# Editing a nanobody against an AraC/XylS-type helix-turn-helix protein

The starting design was a 119-residue nanobody that sat across the helices and C-terminal tail of an HTH araC/xylS-type domain-containing protein from Actinomycetes. All structures and outcomes here were predicted by a model, and none was tested experimentally.

Target sequence: MSPLQWLLHQRVERARELLETTELPMDQVARACGLGTADSLRAHMVRRTGLTPSAYRATFTRLATTPGPR

Starting nanobody: QVQLVESGGGLVQAGGSLRLSCAASGITYGGNPMGWYRQAPGKERELVAGIGWSGSNTYYADSVKGRFTISRDNAKNTVYLQMNSLKPEDTAVYYCAALVLGPDLKLYWGQGTQVTVSS

Numbering runs sequentially along each chain, without an antibody scheme. Of the nanobody's three binding loops, CDR1 lay against target Arg16 and Arg48 to Gly50, with its Pro33 on target Thr59 and Phe60. CDR2 faced the target's acidic Glu13, Glu17 and Glu20 and also reached Phe60. CDR3 laid leucines over target Leu51, Thr59 and Arg62, while the framework held the target's tail.

## CDR3 and the surface around target Arg62

The first mutant carried p.Leu105Thr, replacing a leucine that rested on target Arg62. It underperformed the starting design in silico and could not be placed reliably on the target. Threonine may have been too short and polar to cover the hydrocarbon stem of the arginine.

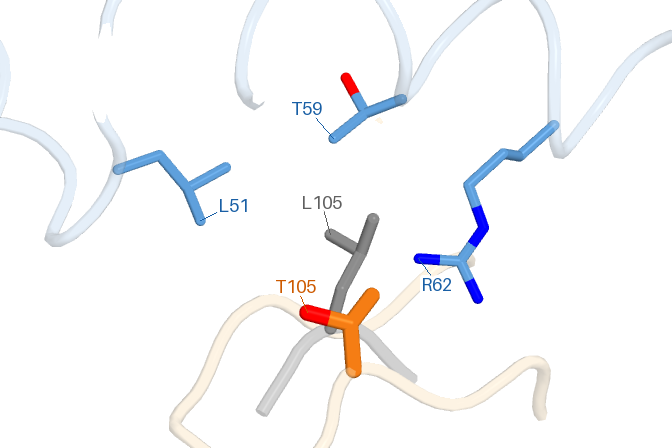
The p.Leu105Thr edit, with the old side chain in gray, the new one in orange and target Leu51, Thr59 and Arg62 in blue. Each close-up shows one of several predicted models, with close polar atoms joined by dashes; some don't hold up in repeat predictions, and the text doesn't count them.

Next came p.Leu99Asp with p.Leu101Val. Binder Leu99 had touched target Thr59 and Arg62, and binder Leu101 had touched target Thr49, Leu51, Tyr56 and Thr59. The pair underperformed in silico, leaving its docking uncertain. Burying a charge was a plausible cost, though the edits were not separated.

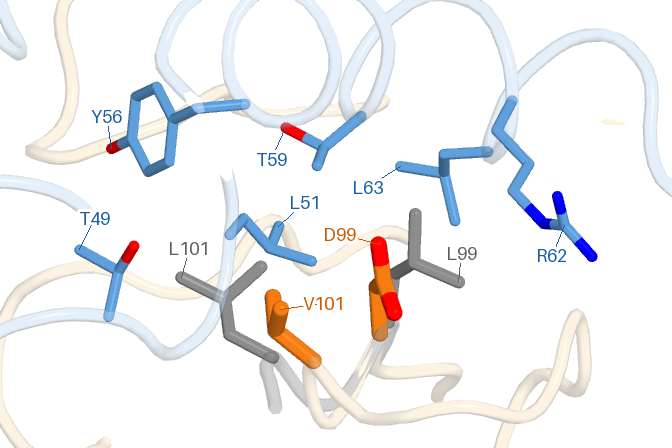
The p.Leu99Asp and p.Leu101Val edits, laid onto the earlier pose, near target Thr49, Leu51, Thr59 and Arg62.

## The loops along the target's Arg16 and Glu20 helix

In CDR2, p.Gly52Ser was combined with p.Ser54Thr. The glycine had only grazed target Glu20 and Phe60, while the serine met target Glu17 and hydrogen-bonded to Glu20. This mutant outperformed the start in silico and became the working design.

Binder Ser52 now hydrogen-bonded to target Glu20 and leaned on Phe60. Binder Thr54 kept the bonds to target Glu20 and extended its contact to Arg16. An extra hydroxyl at the carboxylate and an extra methyl against the helix apparently outweighed the contacts that binder Trp53 and Asn57 lost with that glutamate.

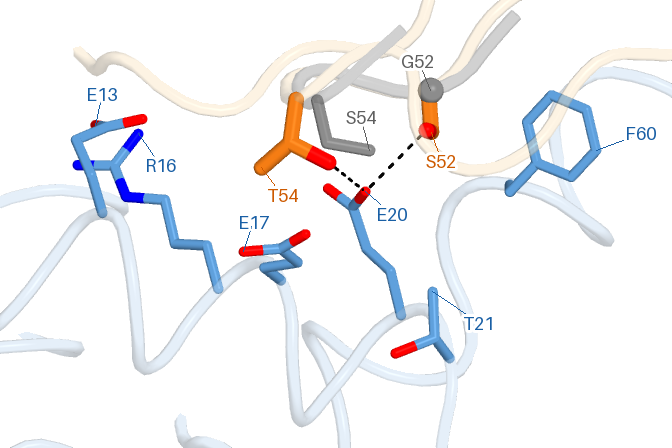
The p.Gly52Ser and p.Ser54Thr edits beside target Arg16, Glu17, Glu20 and Phe60.

Two glycines changed in p.Gly30Ser with p.Gly102Asp. Binder Gly30 by then only brushed target Arg16, Arg48 and Thr49, and binder Gly102 shared a backbone hydrogen bond with target Thr49. In silico, the mutant outperformed the working design, and both edits were carried forward.

Binder Ser30 hydrogen-bonded to target Arg16 and the backbone of Arg48, whereas binder Asp102 made no lasting contact. Framework Tyr37 also gained contact with target Gly68. The serine bridge looked the likelier benefit, but this pair alone could not establish that.

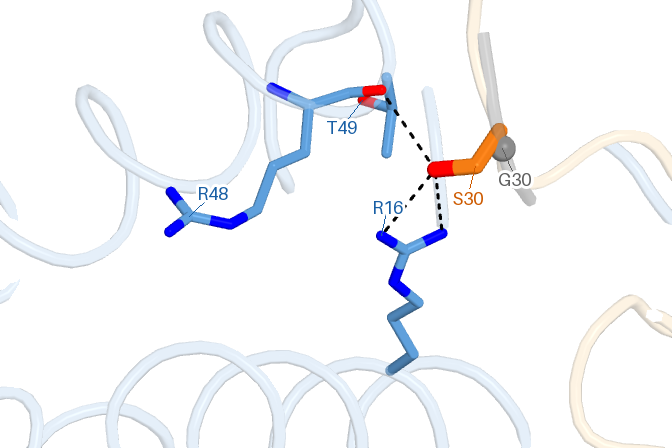
The p.Gly30Ser edit among target Arg16, Arg48 and Thr49.

## Contacts around target Phe60, Glu20 and Arg48 to Leu51

The edit p.Tyr59Val removed a CDR2 ring that lay against target Phe60. It underperformed in silico by a wide margin. Valine still reached the phenylalanine, suggesting that the breadth of the aromatic surface mattered more than merely touching.

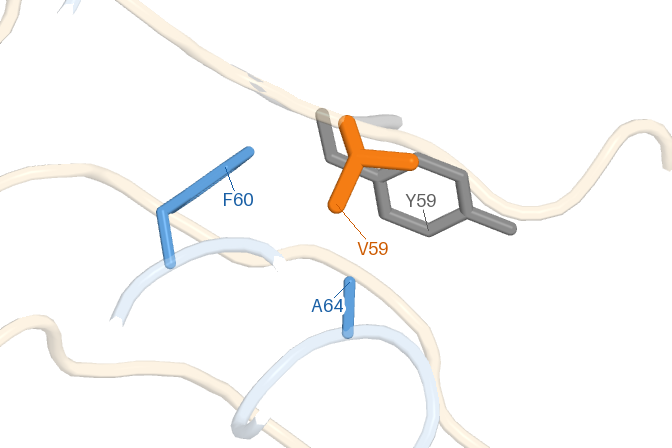
The p.Tyr59Val edit with target Phe60 and Ala64.

Another mutant joined p.Tyr29Phe to p.Ser52Gly. The tyrosine had covered target Arg48, Thr49 and Gly50, and the serine had bonded to target Glu20 while touching Phe60. The result underperformed badly in silico, with no dependable placement. Each edit removed a hydroxyl, and either loss could have been responsible.

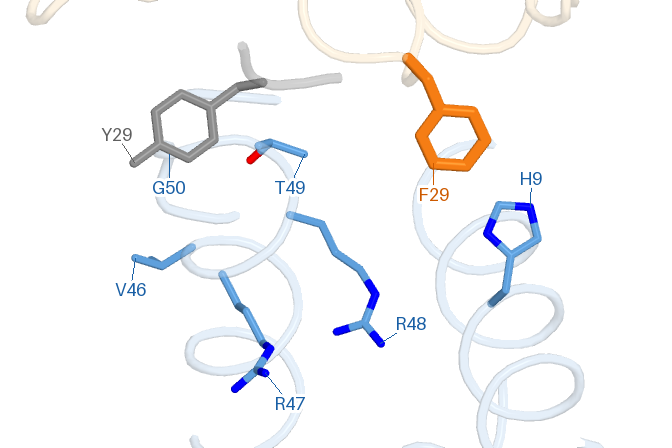
The p.Tyr29Phe edit, laid onto the earlier pose, near target Arg48, Thr49 and Gly50.

The reversal p.Thr54Ser came with p.Leu105Gly. Binder Thr54 had engaged target Arg16, Glu17 and Glu20, and binder Leu105 now sat on target Leu51. This mutant greatly underperformed in silico and yielded no trustworthy complex. Both edits stripped away nonpolar surface, and glycine may also have loosened CDR3.

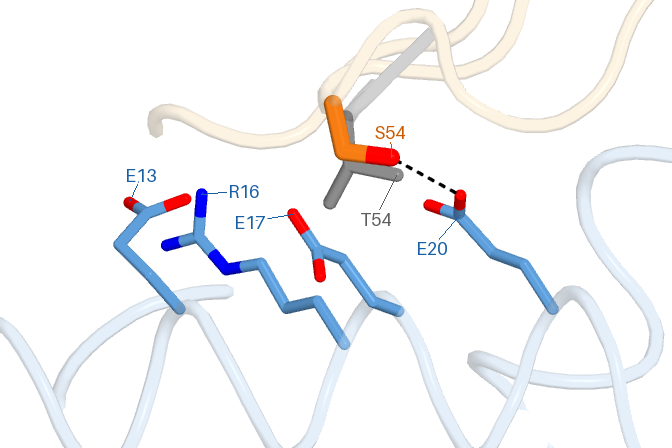
The p.Thr54Ser edit facing target Glu13, Arg16, Glu17 and Glu20.

With p.Tyr29Arg, a flexible, charged side chain replaced the ring over target Arg48 to Gly50. The mutant underperformed in silico. Arginine kept those contacts and added hydrogen bonds to the backbone of target Val46 and Arg47, but binder Ser30 lost its side-chain bond to target Arg48. That loss, or positive charge beside the target's arginines, may have outweighed the gains.

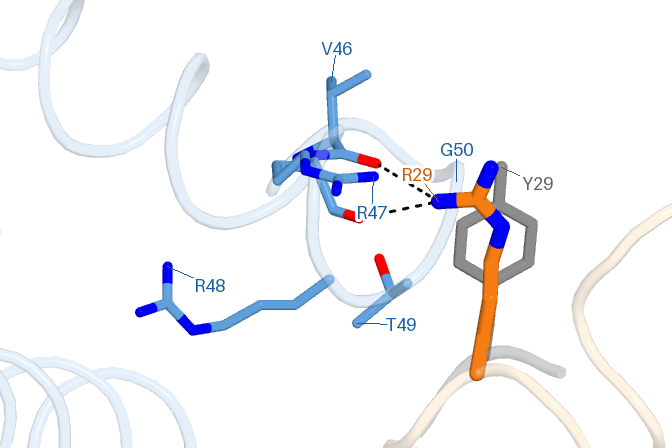
The p.Tyr29Arg edit alongside target Val46 to Gly50.

## The CDR3 leucines over target Leu51 and Thr59

The edit p.Leu105Glu put an acid where leucine had met target Leu51. In silico it underperformed severely, and its position on the target was unresolved. Although target Arg62 was nearby, this site seemed to prefer a sizeable hydrophobic group, consistent with the earlier threonine.

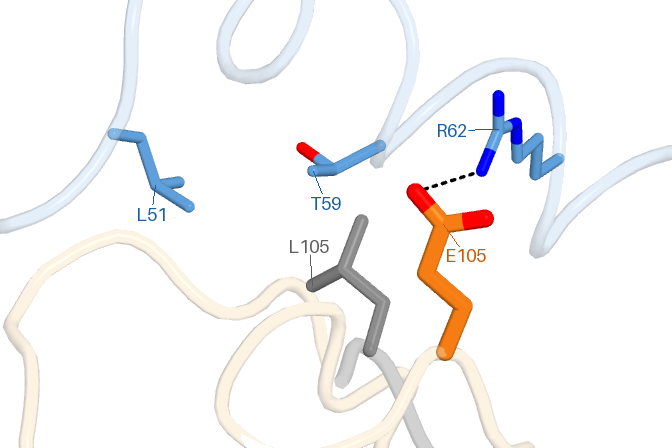
The p.Leu105Glu edit near target Leu51, Thr59 and Arg62.

Then p.Gly55Val was paired with p.Leu105Pro, changing a CDR2 glycine that skimmed target Glu20 and the same leucine on target Leu51. The combination heavily underperformed in silico, without a convincing docked structure. Both replacements restrict the backbone, so either loop might have been distorted.

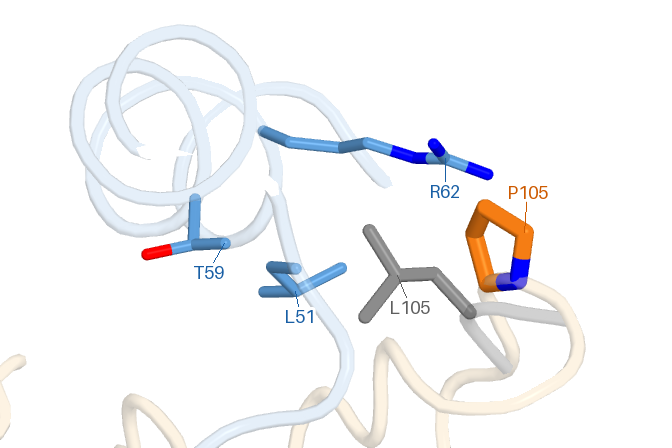
The p.Leu105Pro edit, laid onto the earlier pose, with target Leu51, Thr59 and Arg62.

On its own, p.Leu99Thr shortened the side chain lying on target Thr59 and Arg62. It underperformed the working design in silico by a long way. Threonine made only glancing contact with target Thr59 and Leu63, probably leaving the leucine's space unfilled.

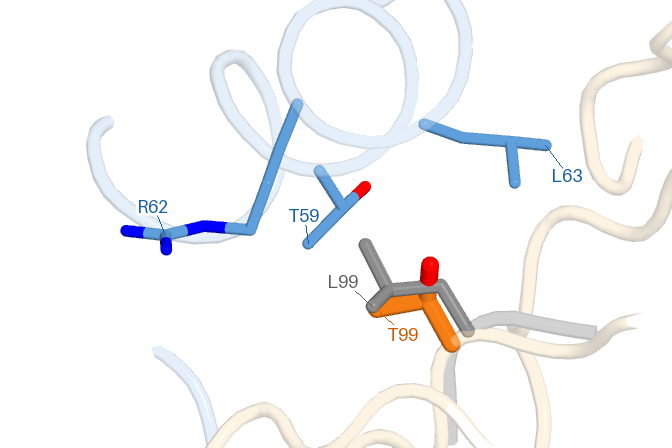
The p.Leu99Thr edit beside target Thr59, Arg62 and Leu63.

The edit p.Leu101Ala trimmed a leucine that by this stage contacted target Gly50 and Leu51. The mutant outperformed in silico and took over as the working design. Alanine still touched target Leu51, and binder Leu99 gained contact with target Leu63. Removing bulk may have let the rest of CDR3 settle closer.

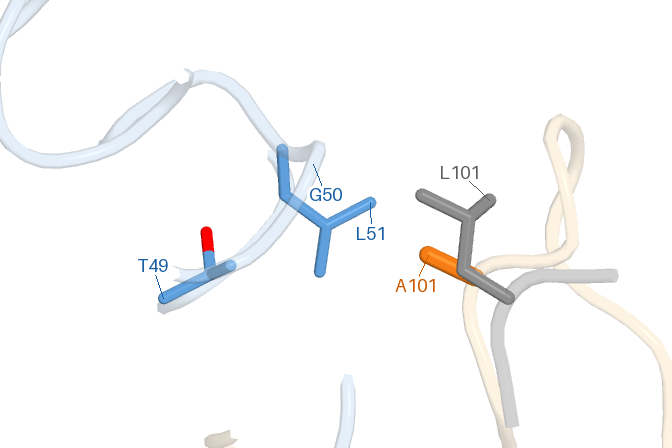
The p.Leu101Ala edit next to target Thr49, Gly50 and Leu51.

## Across the three loops, from target Arg16 to Leu63

Two aromatic residues changed in p.Tyr29Gln with p.Trp53Tyr. Binder Tyr29 had covered target Arg48 to Gly50, while binder Trp53 now lay only loosely near target Glu13, Arg16, Glu20 and Tyr56. This pair underperformed sharply in silico. The new tyrosine met target Arg16, but glutamine retained only target Thr49, suggesting that it could not replace the ring's flat surface.

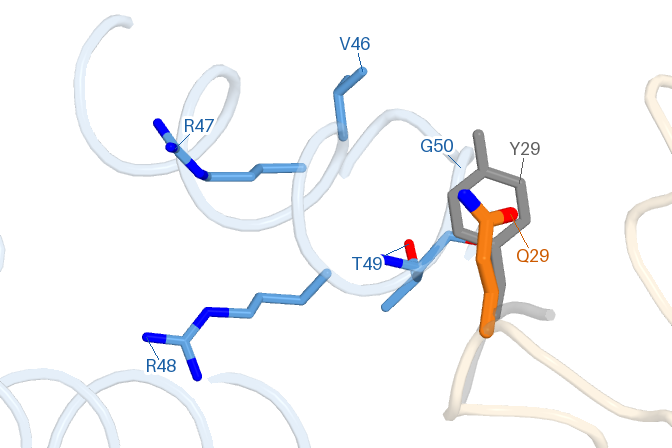
The p.Tyr29Gln edit by target Val46 to Gly50.

Taken alone, p.Trp53Tyr replaced that loosely engaged tryptophan. It underperformed in silico, though less than the pair, which implicated the glutamine in the larger drop. Tyrosine rested on target Arg16, so the contacts did not explain why tryptophan was preferred.

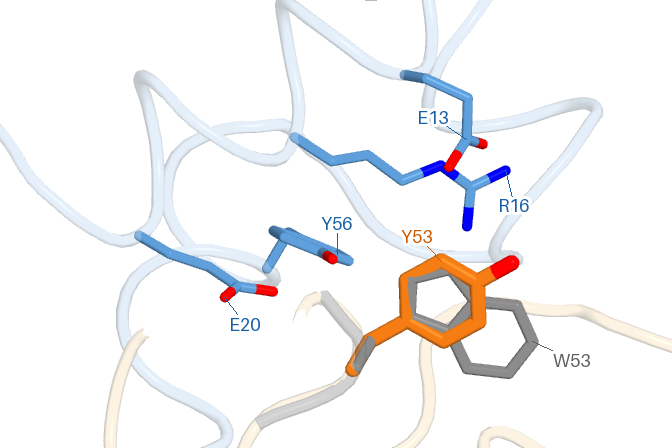
The p.Trp53Tyr edit amid target Glu13, Arg16, Glu20 and Tyr56.

In p.Leu99Met, another hydrophobic residue replaced the leucine on target Thr59, Arg62 and Leu63. It roughly matched the working design in silico and was not kept. Methionine held on to target Arg62 and Leu63, apparently supplying the nonpolar reach that threonine and aspartate lacked.

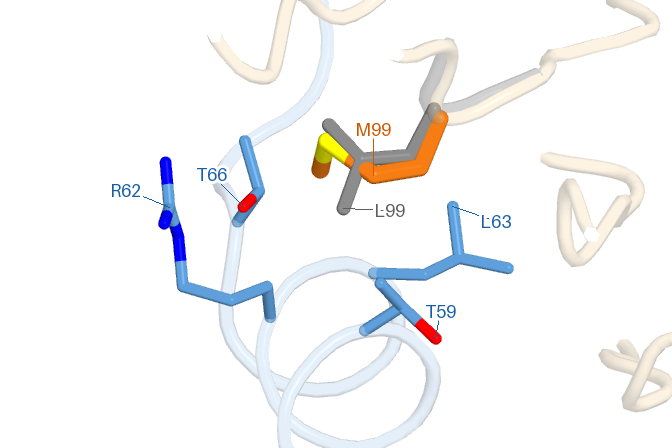
The p.Leu99Met edit with target Thr59, Arg62, Leu63 and Thr66.

The reversal p.Ser30Gly was combined with p.Trp53Tyr, changing the serine that bridged target Arg16 and Arg48 and the tryptophan near Arg16. Together they underperformed in silico. Tyrosine again met target Arg16, but glycine lost the hydrogen bonds, and binder Tyr29 slipped off target Arg48. Either edit could have contributed.

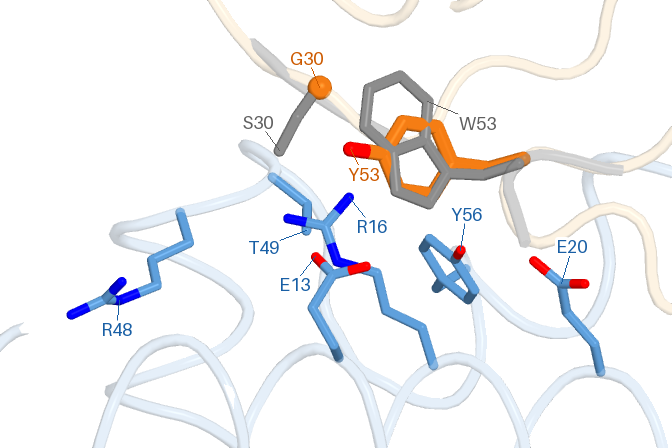
The p.Ser30Gly and p.Trp53Tyr edits near target Glu13, Arg16, Arg48 and Thr49.

By itself, p.Ser30Gly removed the same bridging serine with the tryptophan left in place. This mutant underperformed dramatically in silico. Glycine hardly reached the target, and a new hydrogen bond from binder Trp53 to target Glu13 did not compensate, supporting the importance of the bridge. The contacts did not clearly explain why the double mutant had suffered less.

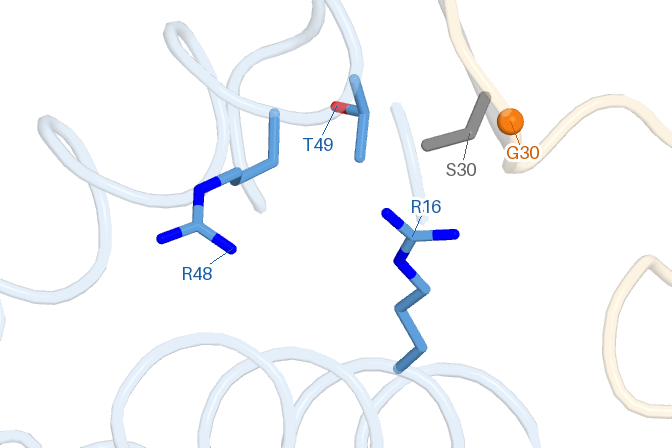
The p.Ser30Gly edit opposite target Arg16, Arg48 and Thr49.

The edits p.Pro33Leu and p.Ser56Arg altered a proline nestled against target Thr59, Phe60 and Leu63 and a serine at the fringe of target Glu17, Glu20 and Thr21. In silico the mutant underperformed by a large margin, and no reliable arrangement emerged. Leucine may have crowded a snug site, although the arginine's share was unknown.

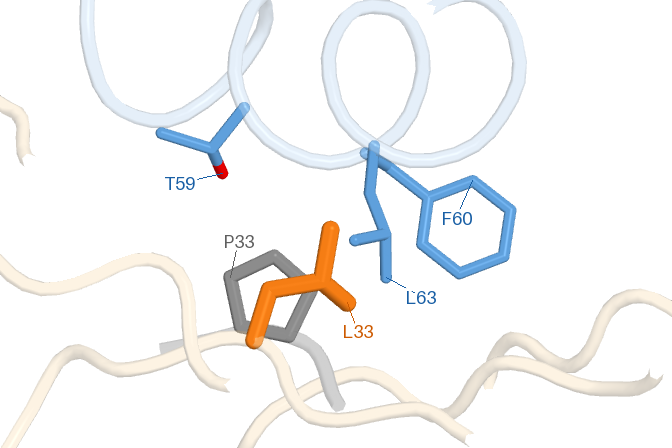
The p.Pro33Leu edit against target Thr59, Phe60 and Leu63.

## The whole interface

The best design carried p.Gly30Ser, p.Gly52Ser, p.Ser54Thr, p.Leu101Ala and p.Gly102Asp. It far outperformed the start in silico, with moderate confidence in its predicted interface.

Final nanobody: QVQLVESGGGLVQAGGSLRLSCAASGITYSGNPMGWYRQAPGKERELVAGISWTGSNTYYADSVKGRFTISRDNAKNTVYLQMNSLKPEDTAVYYCAALVADPDLKLYWGQGTQVTVSS

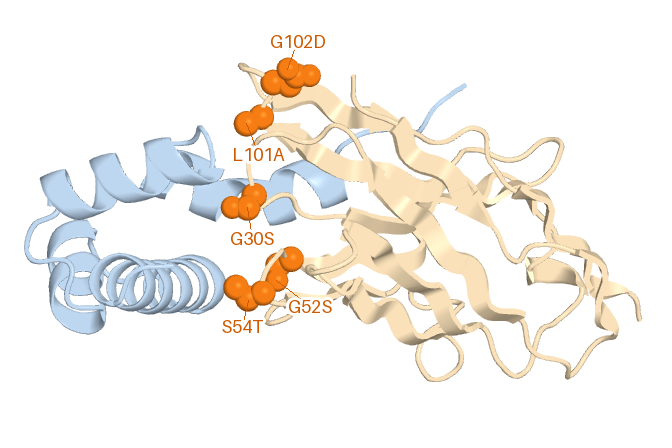
The final complex, with the target in pale blue, the binder in pale orange and side chains that differ from the start as orange spheres.

The predictions favored small hydroxyl-bearing side chains at the target's polar sites: binder Ser30 between target Arg16 and the Arg48 backbone, and binder Ser52 and Thr54, as a pair, at target Glu20. They favored aromatic cover from binder Tyr29 over target Arg48 to Gly50 and from binder Tyr59 on target Phe60, along with keeping binder Trp53 and probably Pro33.

In CDR3, they preferred long hydrophobic side chains, with leucine or methionine at position 99 and leucine at 105, but a small alanine at 101. Framework Tyr37, Arg45, Leu47 and Trp109 held the target's C-terminal stretch and were never varied. The changes to avoid, by these predictions, were short polar or acidic residues at binder positions 99 and 105, loss of the serine at 30, and removal of the ring at 29 or 59, even where the replacement offered new hydrogen bonds.